# Side-chain replacements in a nanobody against CutA

A tryptophan on a β-strand marked one end of this site on the divalent-cation tolerance protein CutA. From there, the surface ran across a serine-, tyrosine- and glutamate-bearing loop to a pair of helices.

Target sequence: MNEDYIMVLCSAPDSTEAENIAEQILEQKLAACITMQPNVYSFYHWHGEVQKDREVLMMIKTRGQLFDELNQAIKRMHSYETPEIIALPVKDGDRQYLSWIDQVT

Starting nanobody (VHH): QVQLQESGGGLVQAGGSLRLSCAASGSTSRIKLTGWYRQAPGKEREQVAGIYDSDIIFYADSVKGRFTISRDNDTVYLQMNSLKPEDTAVYYCAARLSVDIGGGGKNLYWGQGTQVTVSS

Folding the sequences together gives this model.
């Protein structure tokens, strides 16, 4: 299976922003499901130092062909100028679940 | 950083209207989202409405159809119509600023709040 289905990982600064983004991309049918994991710690390089922030991880399930539109919709709402938005291919999945992704997007 | 000044609160009879204003100063070009929150005594602060720099707008279900958010330059307004006693709260303006990469610094700023009281 090539990139028919993807999971997009996106980090948000808090639950308020994550929920706002999730509601908008669902309304636009750019995603079928967003699962959120609060209270994650992101360690990253910033101005020559390693920083640690508490964030919310968004796991967005959608069709691969929607990535460019999804990416732009997230960037319009995200308070980070360079937000974490990366796609992982769905190698395999339950047939009915994947068919449902097609139906609601 | 930004400073936010709310105004327009007060006492009003049920069914009445008020218009809140939030004037922003400082690094206002970096504002990504301006929103209104409210907190009633003994309750958690809740998001009421917000407007993005892209003009995307959202409202809490409890105020849809009654409240309208708008922006003119660096001032954001909340028009509150058909007010109910349940709308009584301190209303806070908040601004979320854009940052370069990740949330390495504080990017959410609050005003001091303005009291709205709706009498029955």
């Amino acid at each position: 299976m090539n990139e028919d289905y993807i999971m997009v990982l996106c980090s948000a600064p808090d639950s308020t922003e994550a929920e706002n983004i999730a509601e908008q991309i669902l309304e636009q049918k750019l995603a079928a499901c967003i699962t959120m994991q609060p209270n994650v710690y992101s360690f990253y390089h910033w101005h020559g130092e390693v920083q640690k922030d508490r964030e919310v991880l968004m796991m967005i399930k959608t069709r691969g062909q929607l990535f460019d539109e999804l990416n732009q919709a997230i960037k319009r709402m995200h308070s980070y100028e360079t937000p974490e938005i990366i796609a992982l291919p769905v190698k395999d999945g339950d047939r009915q679940y994947l068919s449902w992704i097609d139906q609601v997007t | 950083q930004v400073q936010l000044q709310e105004s327009g609160g007060g006492l009003v009879q049920a069914g009445g209207s008020l218009r809140l204003s939030c004037a922003a100063s400082g690094s206002t070009s970096r504002i990504k989202l301006t929103g209104w929150y409210r907190q009633a005594p003994g309750k958690e602060r809740e998001q009421v409405a917000g407007i993005y720099d892209s003009d995307i707008i959202f409202y809490a279900d409890s105020v849809k159809g009654r409240f309208t958010i708008s922006r003119d330059n660096d001032t954001v307004y909340l028009q509150m119509n058909s007010l109910k006693p349940e709308d009584t709260a301190v209303y806070y303006c908040a601004a979320r600023l854009s940052v370069d990469i990740g949330g390495g610094g504080k990017n959410l700023y609050w005003g001091q709040g303005t009291q709205v009281t709706v009498s029955s």

All structures were computed, and the effect of each replacement was judged from a predicted interface rather than measured. Numbering is sequential along each chain and follows no antibody scheme.

At the start, the binder's CDR3 lay along target residues Ser79 to Thr82 and reached Trp46, while CDR1 and CDR2 faced the helices. Each trial modified the best design so far, called the parent.

## Trial 1: p.Leu33Phe, p.Arg96Gln and p.Ser98Leu

With these replacements, the binder was predicted to hold the target less firmly. In the parent, CDR3's Arg96 formed salt bridges with target Asp14 and Glu17, whereas Leu33 (CDR1) and Ser98 (CDR3) only grazed the target. The variant could not be placed reliably. Losing the positive charge was a plausible cause, although either bulkier side chain could have contributed.

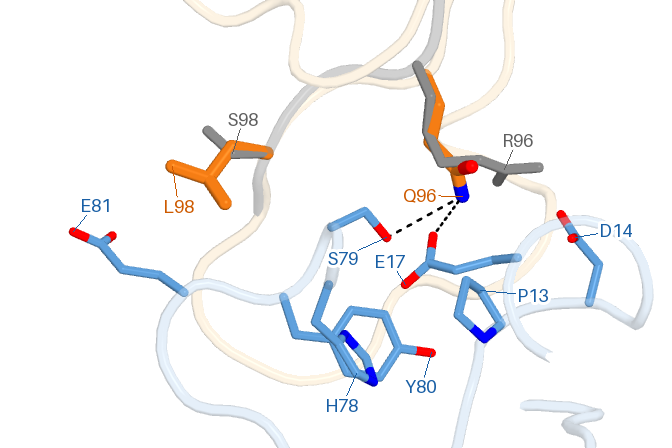
Binder p.Arg96Gln and p.Ser98Leu near target Asp14, Glu17 and Ser79, with old side chains gray, new ones orange and target residues blue. Throughout, dashed lines are the polar contacts of just the one model drawn; the discussion ignores those that don't recur across predictions.

## Trial 2: p.Lys32Ser

With p.Lys32Ser, predicted binding weakened. Lys32 in CDR1 had hydrogen-bonded to the backbone of target Arg76 and rested against Met77 and Ser79. The variant had no dependable pose, but serine was probably too short to span that gap.

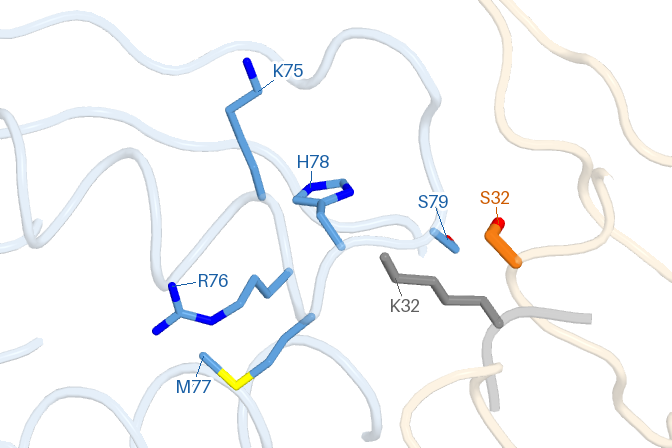
Binder p.Lys32Ser beside target Arg76, Met77 and Ser79.

## Trial 3: p.Leu33Tyr and p.Phe58His

According to the structural model, this pair increased binding, and the variant became the parent. Tyr33 brushed target Asn20 much as leucine had. In CDR2, Phe58 had leaned on Asn20, while His58 only skimmed Asn20 and Gln24. Elsewhere, binder Ile56 gained contact with target Arg76, and binder Gly105 made a backbone hydrogen bond with Pro13. The benefit may have come from this resettling, and neither replacement could be credited alone.

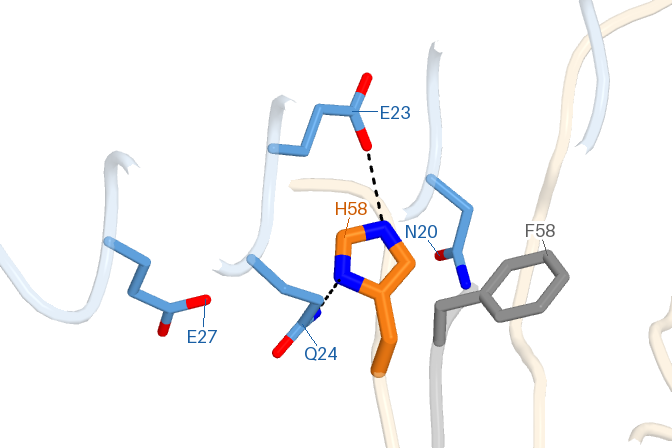
Binder p.Phe58His near target Asn20, Glu23 and Gln24.

## Trial 4: p.Tyr52Met and p.Arg96Leu

The predicted outcome of these replacements was a large loss of binding. CDR2's Tyr52 had lain against target Met77, and Arg96 had paired with Asp14 and Glu17. No trustworthy pose emerged. Leucine offered those carboxylates neither charge nor hydrogen bonds, a likely penalty, but the share due to Met52 was unknown.

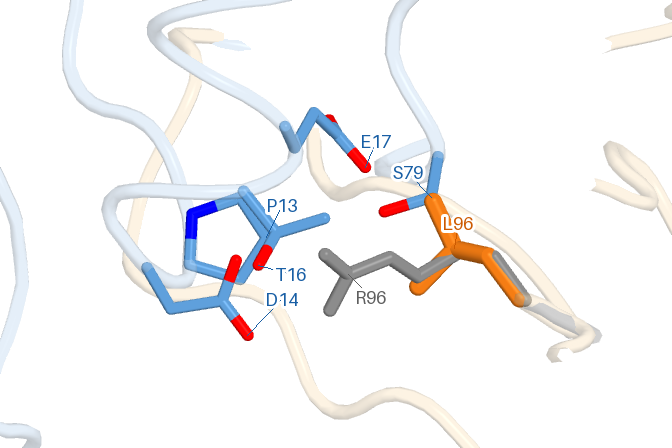
Binder p.Arg96Leu near target Asp14 and Glu17, with the variant laid onto the parent's pose.

## Trial 5: p.Arg96Asn

With p.Arg96Asn alone, the binder was predicted to hold the target far less firmly. The model could not settle on a placement. Asparagine is polar but short and neutral, so polarity alone seemed a poor substitute for arginine's salt bridges to target Asp14 and Glu17.

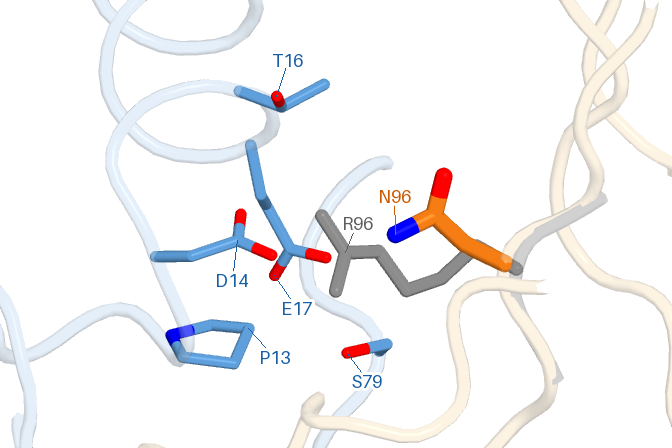
Binder p.Arg96Asn near target Asp14 and Glu17, superimposed on the parent's pose.

## Trial 6: p.Lys32Pro and p.Gly102Ser

With this pair, computed binding weakened, and the pose became uncertain. Proline lacked the amine that Lys32 had offered to the backbone of target Arg76. Gly102 in CDR3 had lightly touched target Tyr44, Asp53 and Tyr80, and a side chain there may have restricted the loop. The two effects could not be separated.

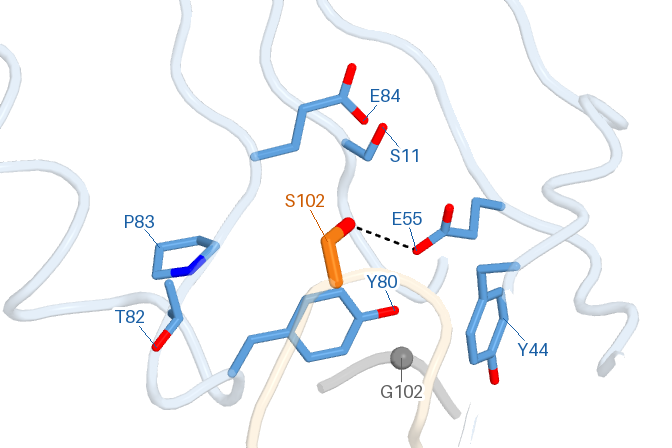
Binder p.Gly102Ser near target Tyr44, Glu55 and Tyr80.

## Trial 7: p.Lys32Asp, p.His58Asn and p.Gly102Met

According to the structural model, these replacements sharply decreased binding, leaving no reliable pose. Aspartate reversed the charge at position 32 and could not donate lysine's hydrogen bond to the target's Arg76 backbone. Methionine added bulk where glycine had none, and Asn58 replaced a histidine with only glancing contacts. Any of them could have contributed.

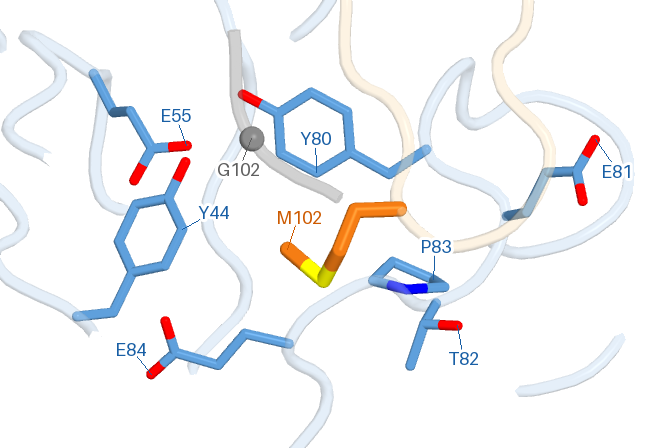
Binder p.Gly102Met near target Tyr44, Tyr80 and Thr82, overlaid on the parent's pose.

## Trial 8: p.Ile56Val

The modelled outcome of p.Ile56Val was a loss of binding. Ile56 in CDR2 had rested on target Arg76. Valine is only one carbon smaller, yet the variant could not be positioned with confidence, suggesting that the extra reach toward the helix mattered.

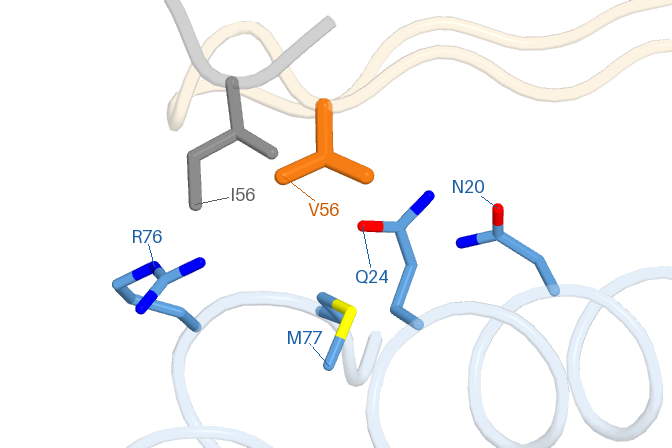
Binder p.Ile56Val near target Gln24, Arg76 and Met77.

## Trial 9: p.Arg96Met

With p.Arg96Met, the binder was expected to hold the target much less firmly, and its placement was again unresolved. Methionine preserved much of arginine's length but none of its charge. Together with the other replacements here, this pointed to the salt bridges with target Asp14 and Glu17 as the position's main contribution.

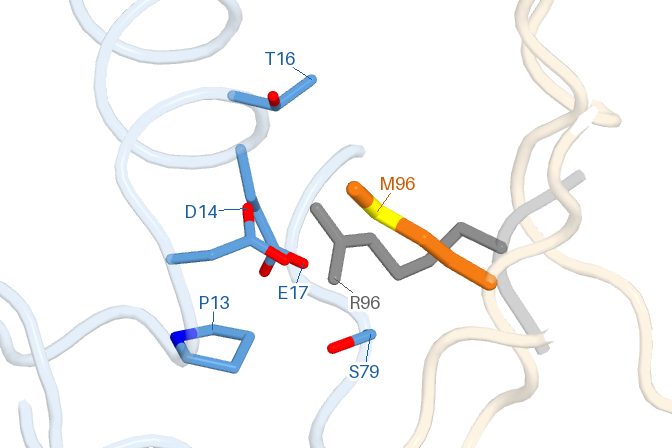
Binder p.Arg96Met near target Asp14, Glu17 and Ser79.

## Trial 10: p.Asp100Pro

With p.Asp100Pro, predicted binding improved, and the variant became the parent. Like aspartate, proline sat against target Trp46, and the backbone hydrogen bonds with Glu81 and Thr82 remained. Binder Lys32 also regained contact with Ser79. Proline removed a negative charge that had lain near target Glu81 in the starting design, and it may have stiffened CDR3 in a suitable shape.

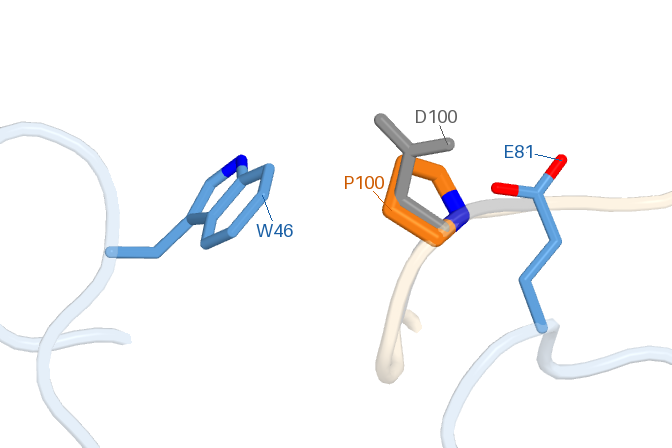
Binder p.Asp100Pro beside target Trp46 and Glu81.

## Trial 11: p.Ile101Met

According to the structural model, p.Ile101Met left binding essentially unaffected, so the parent stayed. Methionine kept this CDR3 position's contact with target Trp46 and added Thr82, while binder Lys32 slipped off Ser79. Either hydrophobic side chain appeared adequate against the indole ring.

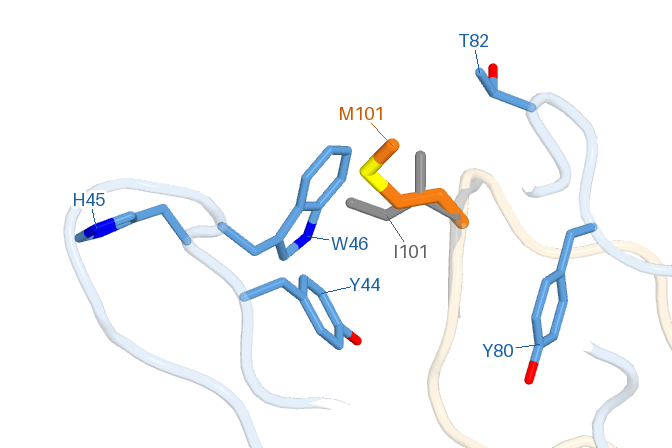
Binder p.Ile101Met near target Trp46 and Thr82.

## Trial 12: p.Lys32Trp

The computed outcome of p.Lys32Trp was a loss of binding. Tryptophan lay against target Arg76, His78 and Ser79 and hydrogen-bonded to the His78 backbone, and binder Arg96 moved against Glu17. However, lysine's bond to the Arg76 backbone and its contact with Met77 were gone. A flexible, positive side chain probably suited the carbonyls at this helix end better than a broad ring did.

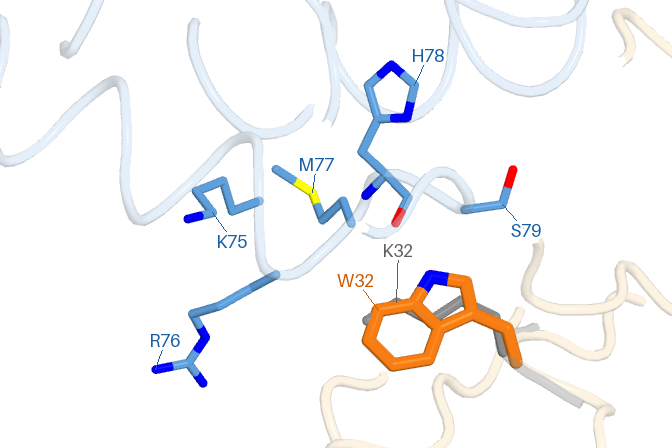
Binder p.Lys32Trp beside target Arg76, His78 and Ser79.

## Trial 13: p.Val99Arg and p.Pro100Lys

With these CDR3 replacements, the binder was predicted to hold the target less firmly. Arg99 kept valine's backbone bonds with target Ser79 and Glu81 and added a hydrogen bond to Tyr80. Lys100 formed a salt bridge with Glu81 but lost the backbone bonds with Glu81 and Thr82. Binder Gly104 and Gly105 also lost their bonds to Tyr80 and Pro13, and Lys32 left Ser79. The new side-chain interactions apparently did not make up for the poorer main-chain fit.

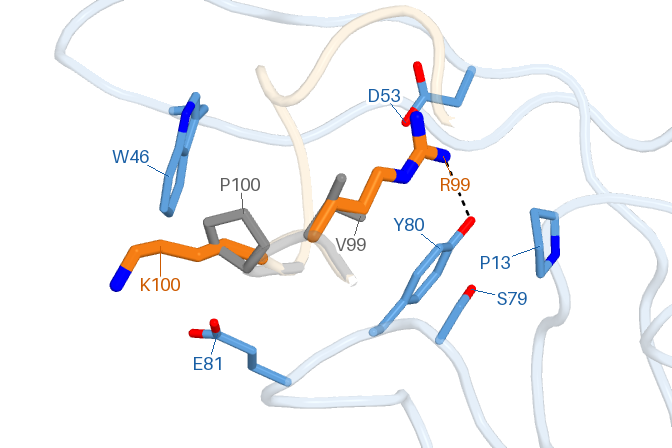
Binder p.Val99Arg and p.Pro100Lys near target Trp46, Tyr80 and Glu81.

## Trial 14: p.Ile101Leu

With p.Ile101Leu, modelled binding held about steady, and the parent was retained. Leucine touched target Tyr44 and Thr82 as well as Trp46. As with methionine, broader contact brought no clear gain, suggesting some freedom in the shape of this hydrophobic residue.

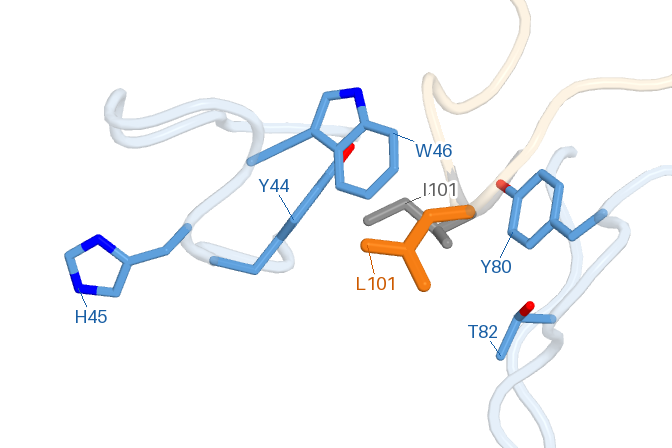
Binder p.Ile101Leu near target Tyr44, Trp46 and Thr82.

## Trial 15: p.His58Val, p.Ser98Arg and p.Ile101Met

According to the structural model, this combination greatly increased binding, and it became the parent. Val58 sat against target Asn20, which histidine had only skimmed. Nearby, binder Tyr52 regained a hydrogen bond to Asn20, and Ile56 settled against Gln24 and Met77. Arg98, like serine, merely brushed Ser79 and Glu81, though its charge might have complemented the glutamate. Met101 again added Thr82.

Because p.Ile101Met alone had been neutral, the gain probably involved the other replacements. Closer seating of CDR2 was a reasonable explanation, but no variant isolated it.

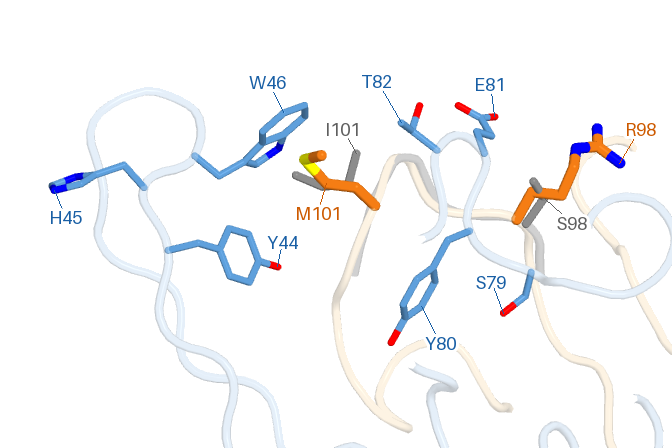
Binder p.Ser98Arg and p.Ile101Met near target Trp46, Ser79, Glu81 and Thr82.

## Trial 16: p.Gly103Arg and p.Lys106Asp

The predicted outcome of this CDR3 pair was no real change in binding, and it was not carried forward. Arg103 kept glycine's backbone bond to target Asp53, adding a salt bridge to it and a hydrogen bond to Gln51. Position 106 made no lasting contact with either side chain, and binder Arg96 lay less snugly against Glu17. The contacts did not explain why the added bonds brought no gain.

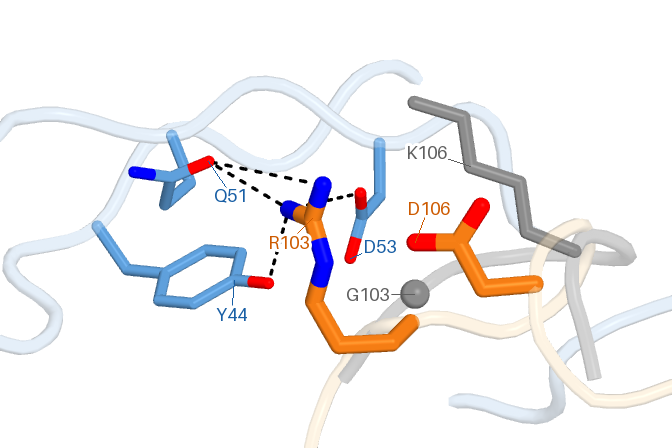
Binder p.Gly103Arg and p.Lys106Asp, with target Tyr44, Gln51 and Asp53.

## Trial 17: p.Arg96Asn, p.Val99Arg and p.Gly104Met

With these CDR3 replacements, the binder was predicted to hold the target far less firmly. Asn96 managed a hydrogen bond to target Glu17, but both salt bridges disappeared. Arg99 kept the backbone pairing and added a bond to Ser79. Met104 leaned on Trp46 and lost glycine's bond to Tyr80. Binder Asn107 switched from Ser79 to Asp14, and Met101 left Thr82. Since p.Arg96Asn alone had been very damaging in an earlier parent, it was the likeliest main cause.

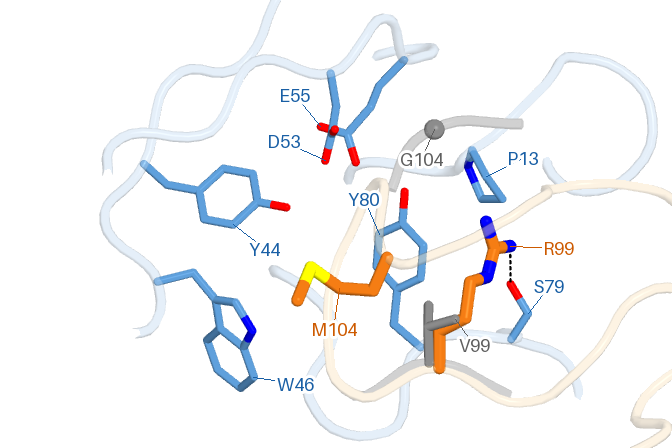
Binder p.Val99Arg and p.Gly104Met near target Trp46, Ser79 and Tyr80.

## The final design

The best design came from trial 15. Relative to the start, it carried p.Leu33Tyr, p.Phe58Val, p.Ser98Arg, p.Asp100Pro and p.Ile101Met. Its predicted binding was far better, although confidence in the modelled interface was only moderate.

Final sequence: QVQLQESGGGLVQAGGSLRLSCAASGSTSRIKYTGWYRQAPGKEREQVAGIYDSDIIVYADSVKGRFTISRDNDTVYLQMNSLKPEDTAVYYCAARLRVPMGGGGKNLYWGQGTQVTVSS

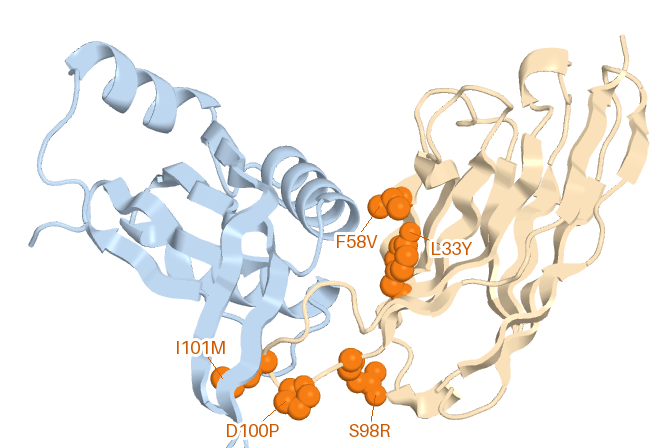
The final complex, with the target pale blue, the binder pale orange and side chains differing from the start shown as orange spheres.

## What the predictions favored for CutA

The predictions favored a long, positive side chain facing target Asp14 and Glu17, supplied by binder Arg96. They also favored Lys32 reaching the backbone of target Arg76. Every variant that replaced either residue fared worse.

Along target Ser79 to Thr82, they favored main-chain pairing through binder Val99 and Pro100, with proline preferred over aspartate beside Glu81. Against target Trp46, isoleucine, leucine and methionine served about equally at position 101. On the helices, the best design placed Tyr52, Ile56 and Val58 around target Asn20, Gln24 and Met77, and isoleucine was preferred to valine at 56.

The predictions argued against neutralizing position 96, shortening position 56 or trading CDR3's backbone hydrogen bonds for side-chain salt bridges. Replacing Gly102 or Gly104 also looked risky, though both were changed only alongside other replacements.